# A nanobody interface with a Paludibaculum DUF1499 protein

The target, a DUF1499 domain-containing protein from Paludibaculum: MLCPALLLLAALPAKPAGHCDSNPETAWCQAKTIFICARSGFMREAELERAIIQKPEFAKTGLVITRTQKDADLVLEVRRKPFTSQFTISVIDRRRQLLLGSDRSNSIGGHIEPKLANDFVRMLRANR

The starting binder, a 112-residue nanobody: EVQLVESGGGLVQAGGSLRLSCVASGISLDSFAMAWYRQPPGNERDWVATIQNGIPVYADSVKGRFTVSRDNAKNTLYLQMNSLEPEDTATYYCWDRRRRIWGQGTLVTVSS

A model of the two together, with the target as the first chain:
């Protein structure tokens, strides 16, 4: 006789479907938490966070921004090239210290935070 | 045992309003990452709104009509639905994104 608990688990709503259905084992798909590491006098961490949270592509994910790096599955790292307007945004698997993706943007023509949020969301769309 | 329980659904005429509640038990809503989804009859579950770090984000189909909010003292997530349309008819689910826990759902029916 099958256990009623097994039937109940099978009846529970599945998480939202996405890219990860075919590649569930990747760090992108296994991650639940992300820490934003973006301290610069030329870029505000809080504004980048807000720009990311406001993106529907992020809002649809299961990712939760954490306040401590040690608790994070992913680290979103932003670095500015000294004496330039160029910024690099990188996604890192924290435990494995593995670069999962990166992109570059510059602050010419506007605030950098929305541009970096767009870069991150493109990586989310491609990998989740 | 951790549970999310939705309430406040029912039958309402087009143009009307409803407020849904999602009460968490067995755990604190301290993750700051909650969402509302809906499943129209015979269709797939659609994202409605998310609130993370106090910042709400809405699907285009509900923006301006729906408002998500939280009461941490009551361990409750709310969805205020205004200007309801027949296309809003669905079972509405709350979702704790960190713990991946769904509620059982509450049915909203909007008649024309």
């Amino acid at each position: 006789m099958l256990c009623p608990a097994l039937l109940l688990l099978a009846a529970l709503p599945a998480k939202p479907a996405g890219h990860c259905d075919s590649n569930p084992e990747t760090a992108w798909c296994q991650a639940k938490t992300i820490f934003i590491c973006a301290r610069s006098g030329f870029m505000r961490e809080a504004e980048l966070e807000r720009a990311i949270i406001q993106k529907p592509e992020f809002a649809k994910t299961g990712l939760v921004i954490t306040r401590t790096q040690k608790d994070a599955d992913l680290v979103l790292e932003v670095r500015r090239k000294p004496f330039t307007s160029q910024f690099t945004i990188s996604v890192i698997d924290r435990r494995r210290q593995l670069l999962l993706g990166s992109d570059r943007s510059n602050s010419i023509g506007g605030h950098i935070e929305p541009k970096l949020a767009n870069d991150f969301v493109r990586m989310l769309r491609a990998n989740r | 045992e951790v549970q999310l329980v939705e309430s406040g659904g029912g039958l309402v005429q087009a143009g009307g309003s409803l407020r849904l509640s999602c009460v968490a038990s067995g755990i604190s809503l301290d993750s700051f990452a909650m969402a509302w989804y809906r499943q129209p009859p015979g269709n797939e579950r659609d994202w409605v709104a998310t609130i993370q770090n106090g910042i709400p984000v809405y699907a285009d189909s509900v923006k301006g009509r729906f408002t998500v909010s939280r009461d941490n003292a009551k361990n409750t997530l709310y969805l205020q639905m205004n200007s309801l349309e027949p296309e809003d008819t669905a079972t509405y689910y709350c979702w704790d994104r960190r713990r991946r826990i769904w509620g059982q759902g509450t049915l909203v029916t909007v008649s024309s």

The site combined a helical stretch of the target, from E49 to K60, with loop residues including K32 and G62 to I65. The nanobody's CDR2 lay along the helical stretch and reached the loop backbone, while framework W47 rested against target P56, A59 and K60. CDR1 touched target V64, and CDR3 met the loop and target K32.

All structures and effects on binding described here were computed, not measured. Numbering is sequential along each chain, without an antibody scheme. Every swap was made in the binder and compared with the parent sequence, meaning the best design up to that point.

## The contacts of CDR2 and CDR3

What V57L+R97A+R100F did was reduce predicted binding. In the parent, V57 had touched target Q54 and A59, and R100 had leaned on target K32. R97 had hydrogen-bonded to the target backbone at F58, A59, T61 and L63, which an alanine side chain cannot do. The variant could not be placed reliably, however, and no swap could be singled out.

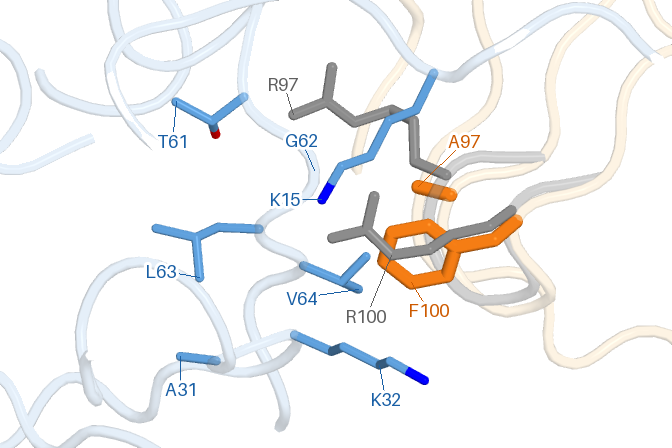
R97A and R100F on the parent's pose near target K32 and T61 to V64, with old side chains gray, new ones orange and target residues blue. Dashes in these pictures mark polar contacts in a single prediction; some don't hold up in repeat predictions, and the text doesn't count them.

Scoring Q52L+R98M suggested poorer binding, again with an uncertain pose. R98 had only grazed the target, but the amide of Q52 had bonded to the backbone of target L63 and I65. Leucine has no polar group to replace it, a plausible cause of the decline.

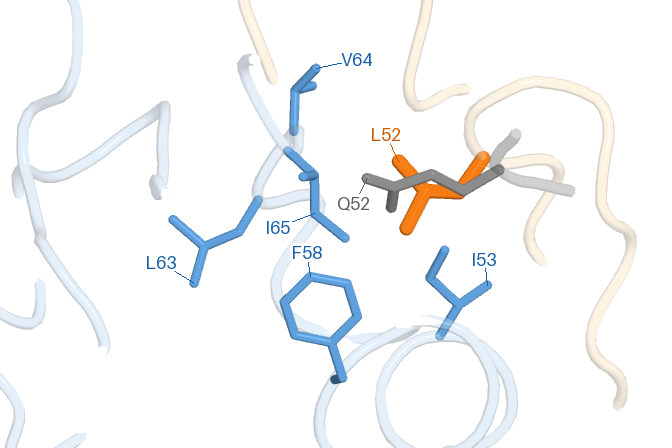
Q52L beside target I53, F58, L63, V64 and I65.

With T50P+W95K+R100M, predicted affinity fell below the parent's, and no dependable pose emerged. Proline could not reproduce the hydrogen bond from T50 to the target A59 backbone, and it fits poorly in a β-strand. W95 had made no steady contact, and R100 had adjoined target K32. Any of the swaps could have contributed.

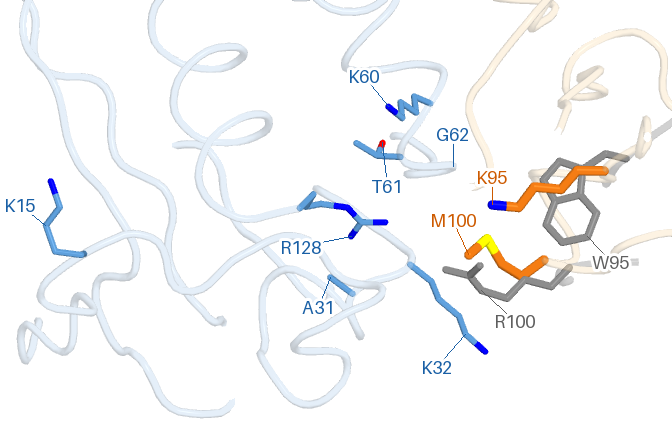
R100M and W95K near target K32, K60, T61 and R128.

## The helix face and the adjoining loop

The effect of M34I+N53L+V57T was to boost predicted binding, and this variant became the parent. Position 53 gave up a hydrogen bond to target E49 and settled, as leucine, against the nonpolar target I53 and I65. T57 kept valine's contacts, as its similar shape would suggest, and added a hydrogen bond to the target I53 backbone. Position 34 stayed out of contact. Both interface changes made chemical sense, though neither was tested alone.

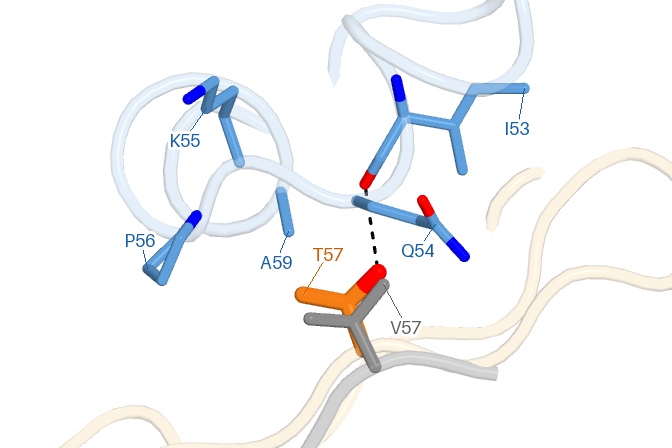
V57T beside target I53, Q54, P56 and A59.

Scoring R97Q suggested much better binding, and the swap was carried forward. In this parent, arginine had bonded to the backbone of target C29, A31 and T61, but its positive charge sat close to target R128. Neutral glutamine bonded to the target G62 backbone instead. Relief of charge repulsion probably outweighed the losses, which included backbone hydrogen bonds made by binder Y37 and T50.

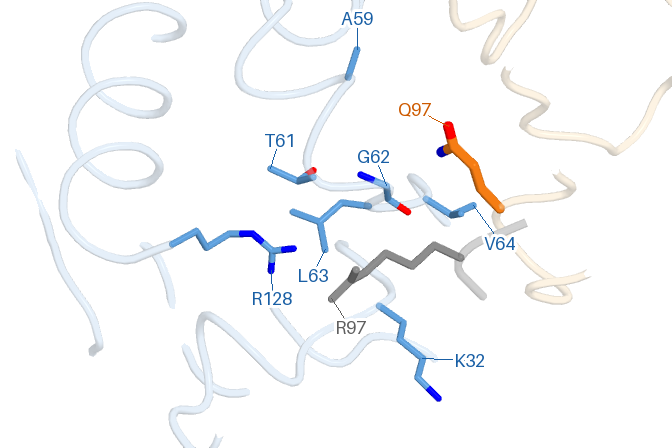
R97Q near target K32, G62 and R128.

For L53V+I55T+R100Q, predicted affinity was far below the parent's, with no trustworthy pose. L53 and I55 had together covered target R50, I53 and I65, and R100 had touched target K32. The shorter valine and more polar threonine may have left the nonpolar patch poorly covered, although R100Q could have shared responsibility.

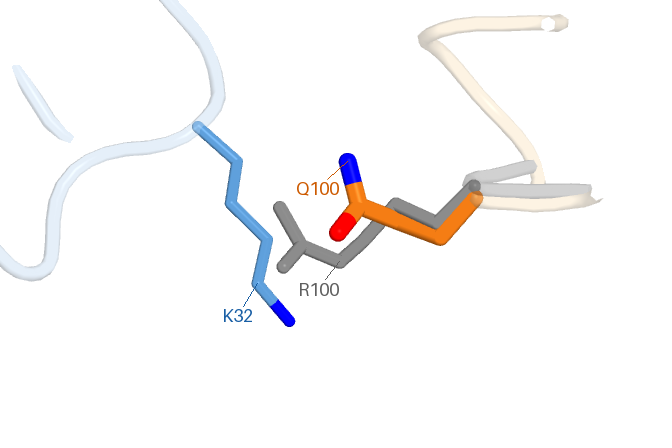
R100Q beside target K32, with the variant laid onto the parent's pose.

## Around target V64 and I65

What S31R+A33P did was sharply reduce predicted binding. Position 31 had no steady target contact before or after, and proline touched target V64 just as alanine had. The contacts did not explain the drop.

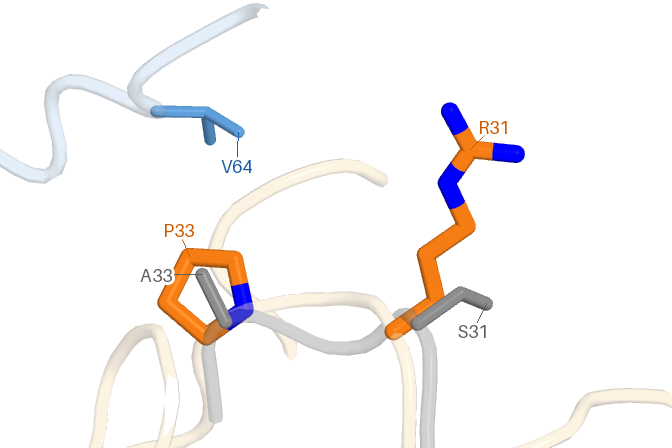
A33P and S31R with target V64.

Scoring A33P alone also suggested poorer binding, though less severely. The target V64 contact remained and binder L53 gained one with target E49, so the cost had no visible source. The comparison implied that S31R had added a penalty of its own alongside the proline.

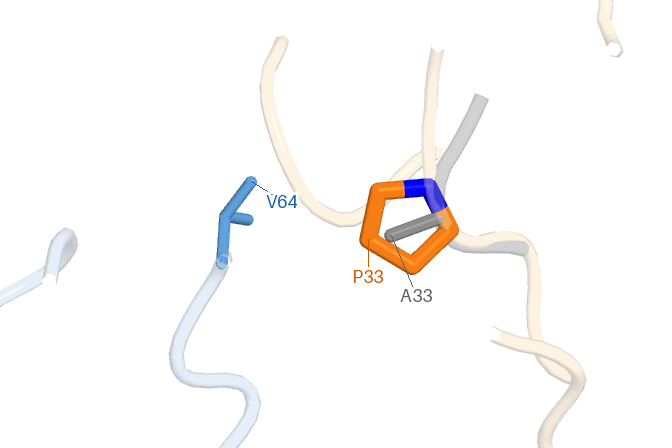
A33P beside target V64.

Predicted affinity diminished with Q52H+Y58H. Histidine at 52 touched target I53, F58, V64 and I65 and kept the hydrogen bond to the I65 backbone, but lost the one to L63. Binder T57 also lost contact with target Q54, while position 58 skimmed target P56 in either form. The broader contact of a rigid ring may not have compensated for glutamine's hydrogen bonding.

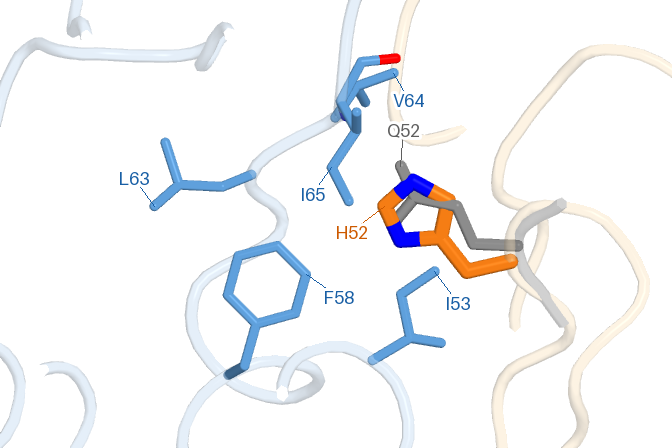
Q52H among target I53, F58, L63, V64 and I65.

The result of D30S+A33P+Q97M was stronger predicted binding, and all three swaps entered the parent. Methionine gave up glutamine's hydrogen bond but lay across target G62 and V64, a surface suited to a flexible, nonpolar side chain. Elsewhere, T50 regained its bond to the target A59 backbone, R100 bonded to the target K32 backbone, and L53 touched target E49. Position 30 made no steady contact, and position 33 still met target V64. Proline's earlier cost was evidently either outweighed or absent in this setting.

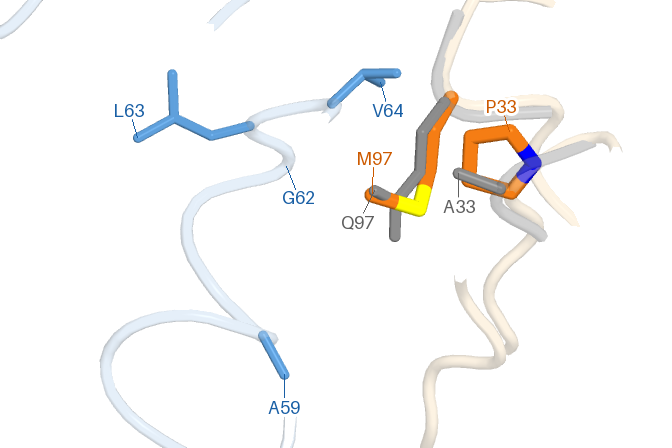
Q97M and A33P near target G62, L63 and V64.

## The nonpolar patches and their neighbors

Scoring L53D+I55T suggested far poorer binding, and the pose became uncertain. The original pair had covered target I53 and its neighbors. Aspartate would have brought a negative charge to that patch, close to the similarly charged target E49. I55T had now appeared in two steep declines, but never alone.

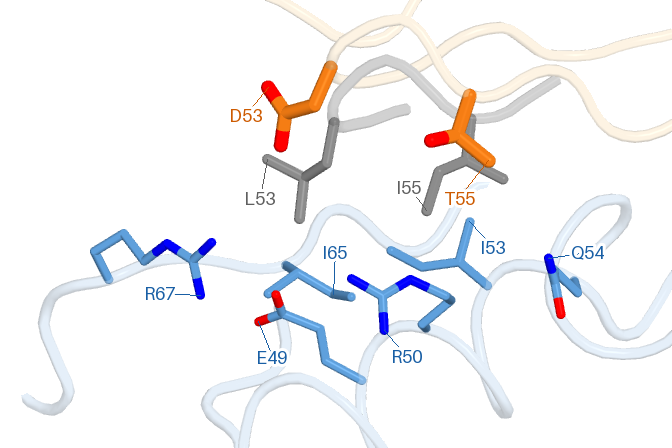
L53D and I55T, laid onto the parent's pose, near target E49, R50, I53 and I65.

With the reversal M97Q, predicted affinity diminished. Glutamine bonded to the backbone of target G62 and L63 but lost the V64 contact, and the recent gains at binder T50, L53 and R100 disappeared. This isolated a benefit of methionine, apparently because nonpolar coverage and the accompanying fit were worth more than glutamine's hydrogen bonds.

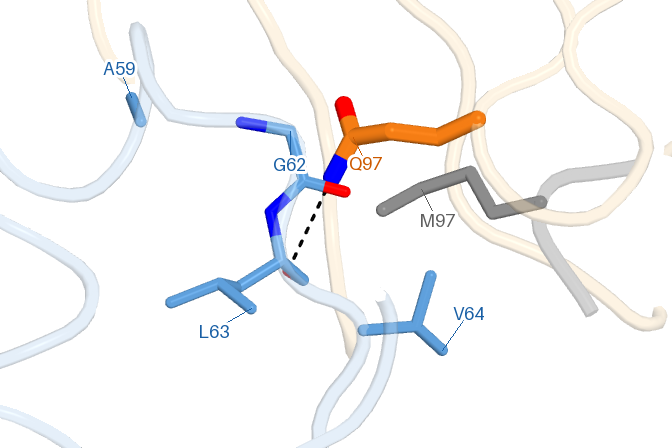
M97Q beside target G62, L63 and V64.

What Y58L did was leave predicted binding about as it was, so the parent kept tyrosine. Both residues merely brushed target P56, suggesting that the aromatic ring contributed little.

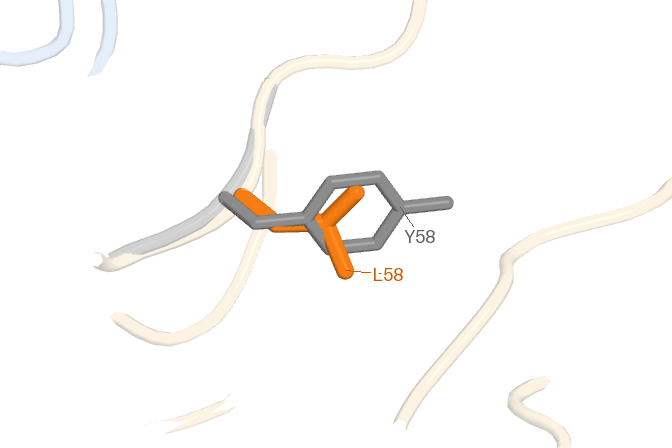
Y58L, with no target residue close enough to be drawn.

Scoring T57Q suggested poorer binding. Glutamine still touched target Q54, P56 and A59, but its backbone hydrogen bond went to Q54 instead of I53. Compact threonine probably fitted the helix more closely and had less flexibility to lose on binding.

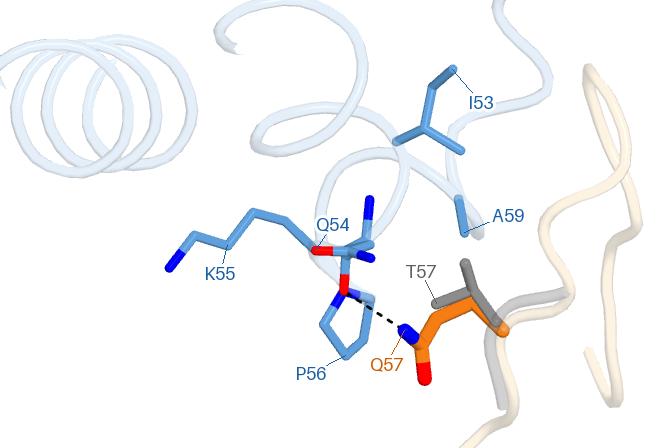
T57Q beside target I53, Q54, P56 and A59.

## The periphery and the center

Predicted affinity improved with L29I+P56I, which became the parent. Neither position made steady target contact before or after. An effect on the shapes of CDR1 and CDR2 was possible, but the contacts offered no explanation.

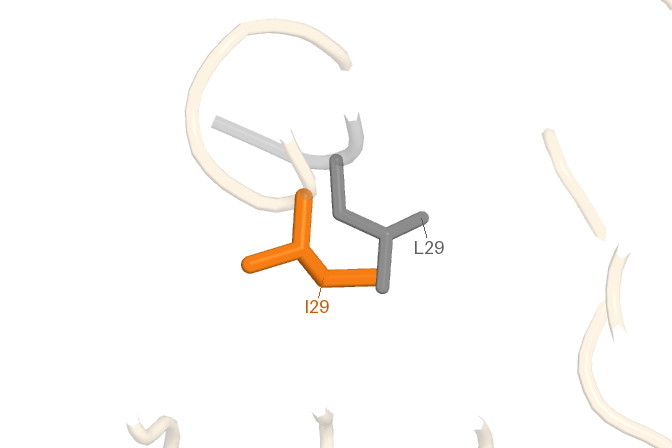
L29I, with no target residue near enough to be shown.

What T50W+L53F+R100E did was greatly reduce predicted binding, leaving no reliable pose. Bulky rings replaced T50, which had bonded to the target A59 backbone, and L53, which had fitted against target I53 and I65. Glutamate replaced the arginine bonded to the target K32 backbone. Crowding and lost hydrogen bonds were both plausible, and any advantage of a negative charge near that lysine did not rescue the combination.

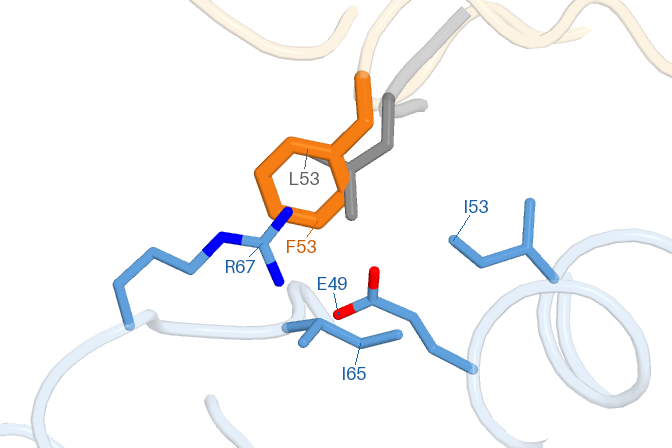
L53F near target E49, I53, I65 and R67.

Scoring S28A+F32L+L53R suggested essentially unchanged binding, and the parent was retained. Positions 28 and 32 stayed out of steady contact. Arginine at 53 preserved the contacts with target I53 and I65, presumably through its hydrocarbon stem, and added a salt bridge to target E49. The cost of stripping water from those charges may have offset the attraction.

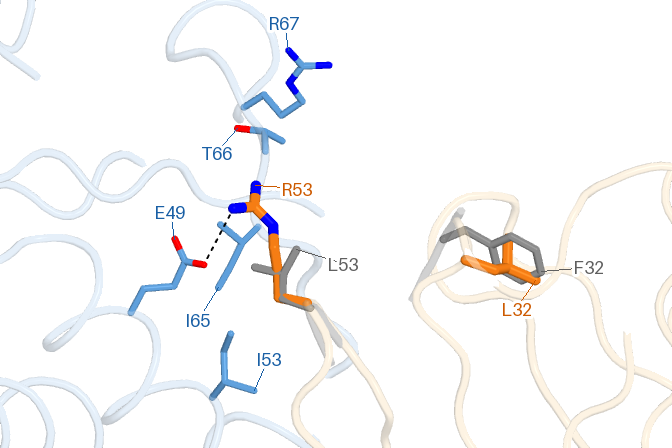
L53R and F32L with target E49, I53, I65 and R67.

For T50F+M97S, predicted affinity fell far below the parent's. Phenylalanine touched target A59 but could not keep threonine's hydrogen bond. Serine scarcely reached target G62 and V64, and binder R100 lost its bond to the target K32 backbone. Both swaps removed interactions, so their shares could not be separated.

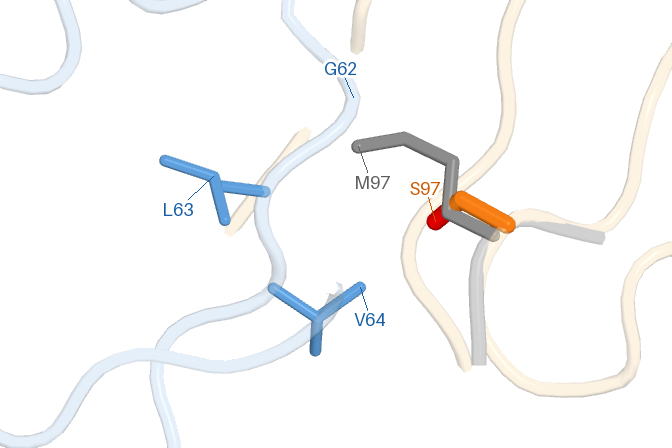
M97S beside target G62, L63 and V64.

## The assembled interface

The best design overall had this sequence: EVQLVESGGGLVQAGGSLRLSCVASGISISSFPIAWYRQPPGNERDWVATIQLGIITYADSVKGRFTVSRDNAKNTLYLQMNSLEPEDTATYYCWDMRRRIWGQGTLVTVSS

It carried L29I+D30S+A33P+M34I+N53L+P56I+V57T+R97M. Its interface was modelled with confidence, and its predicted binding was far better than that of the starting nanobody.

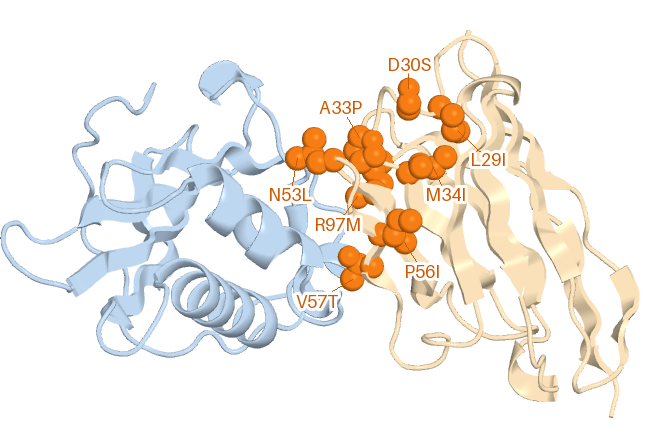
The final complex, with the target pale blue, the binder pale orange and side chains that differ from the start as orange spheres.

The predictions favored nonpolar coverage of the target combined with well-placed hydrogen bonds to its backbone. The clearest preference was at binder position 97, facing target G62 and V64, where methionine surpassed glutamine and glutamine had surpassed arginine. Leucine at 53 and isoleucine at 55 covered the patch around target I53, with arginine tolerated at 53 in one combination. Binder T50, Q52, T57 and R100 supplied the backbone hydrogen bonds, and W47 lay against the helix.

The predictions argued against positive charge at 97 near target R128, glutamine at 57, and arginine at 31 alongside P33. With less certainty, because the swaps came in groups, they also disfavored bulky rings at 50, replacing Q52, small or acidic residues at 53, threonine at 55 and short side chains at 97.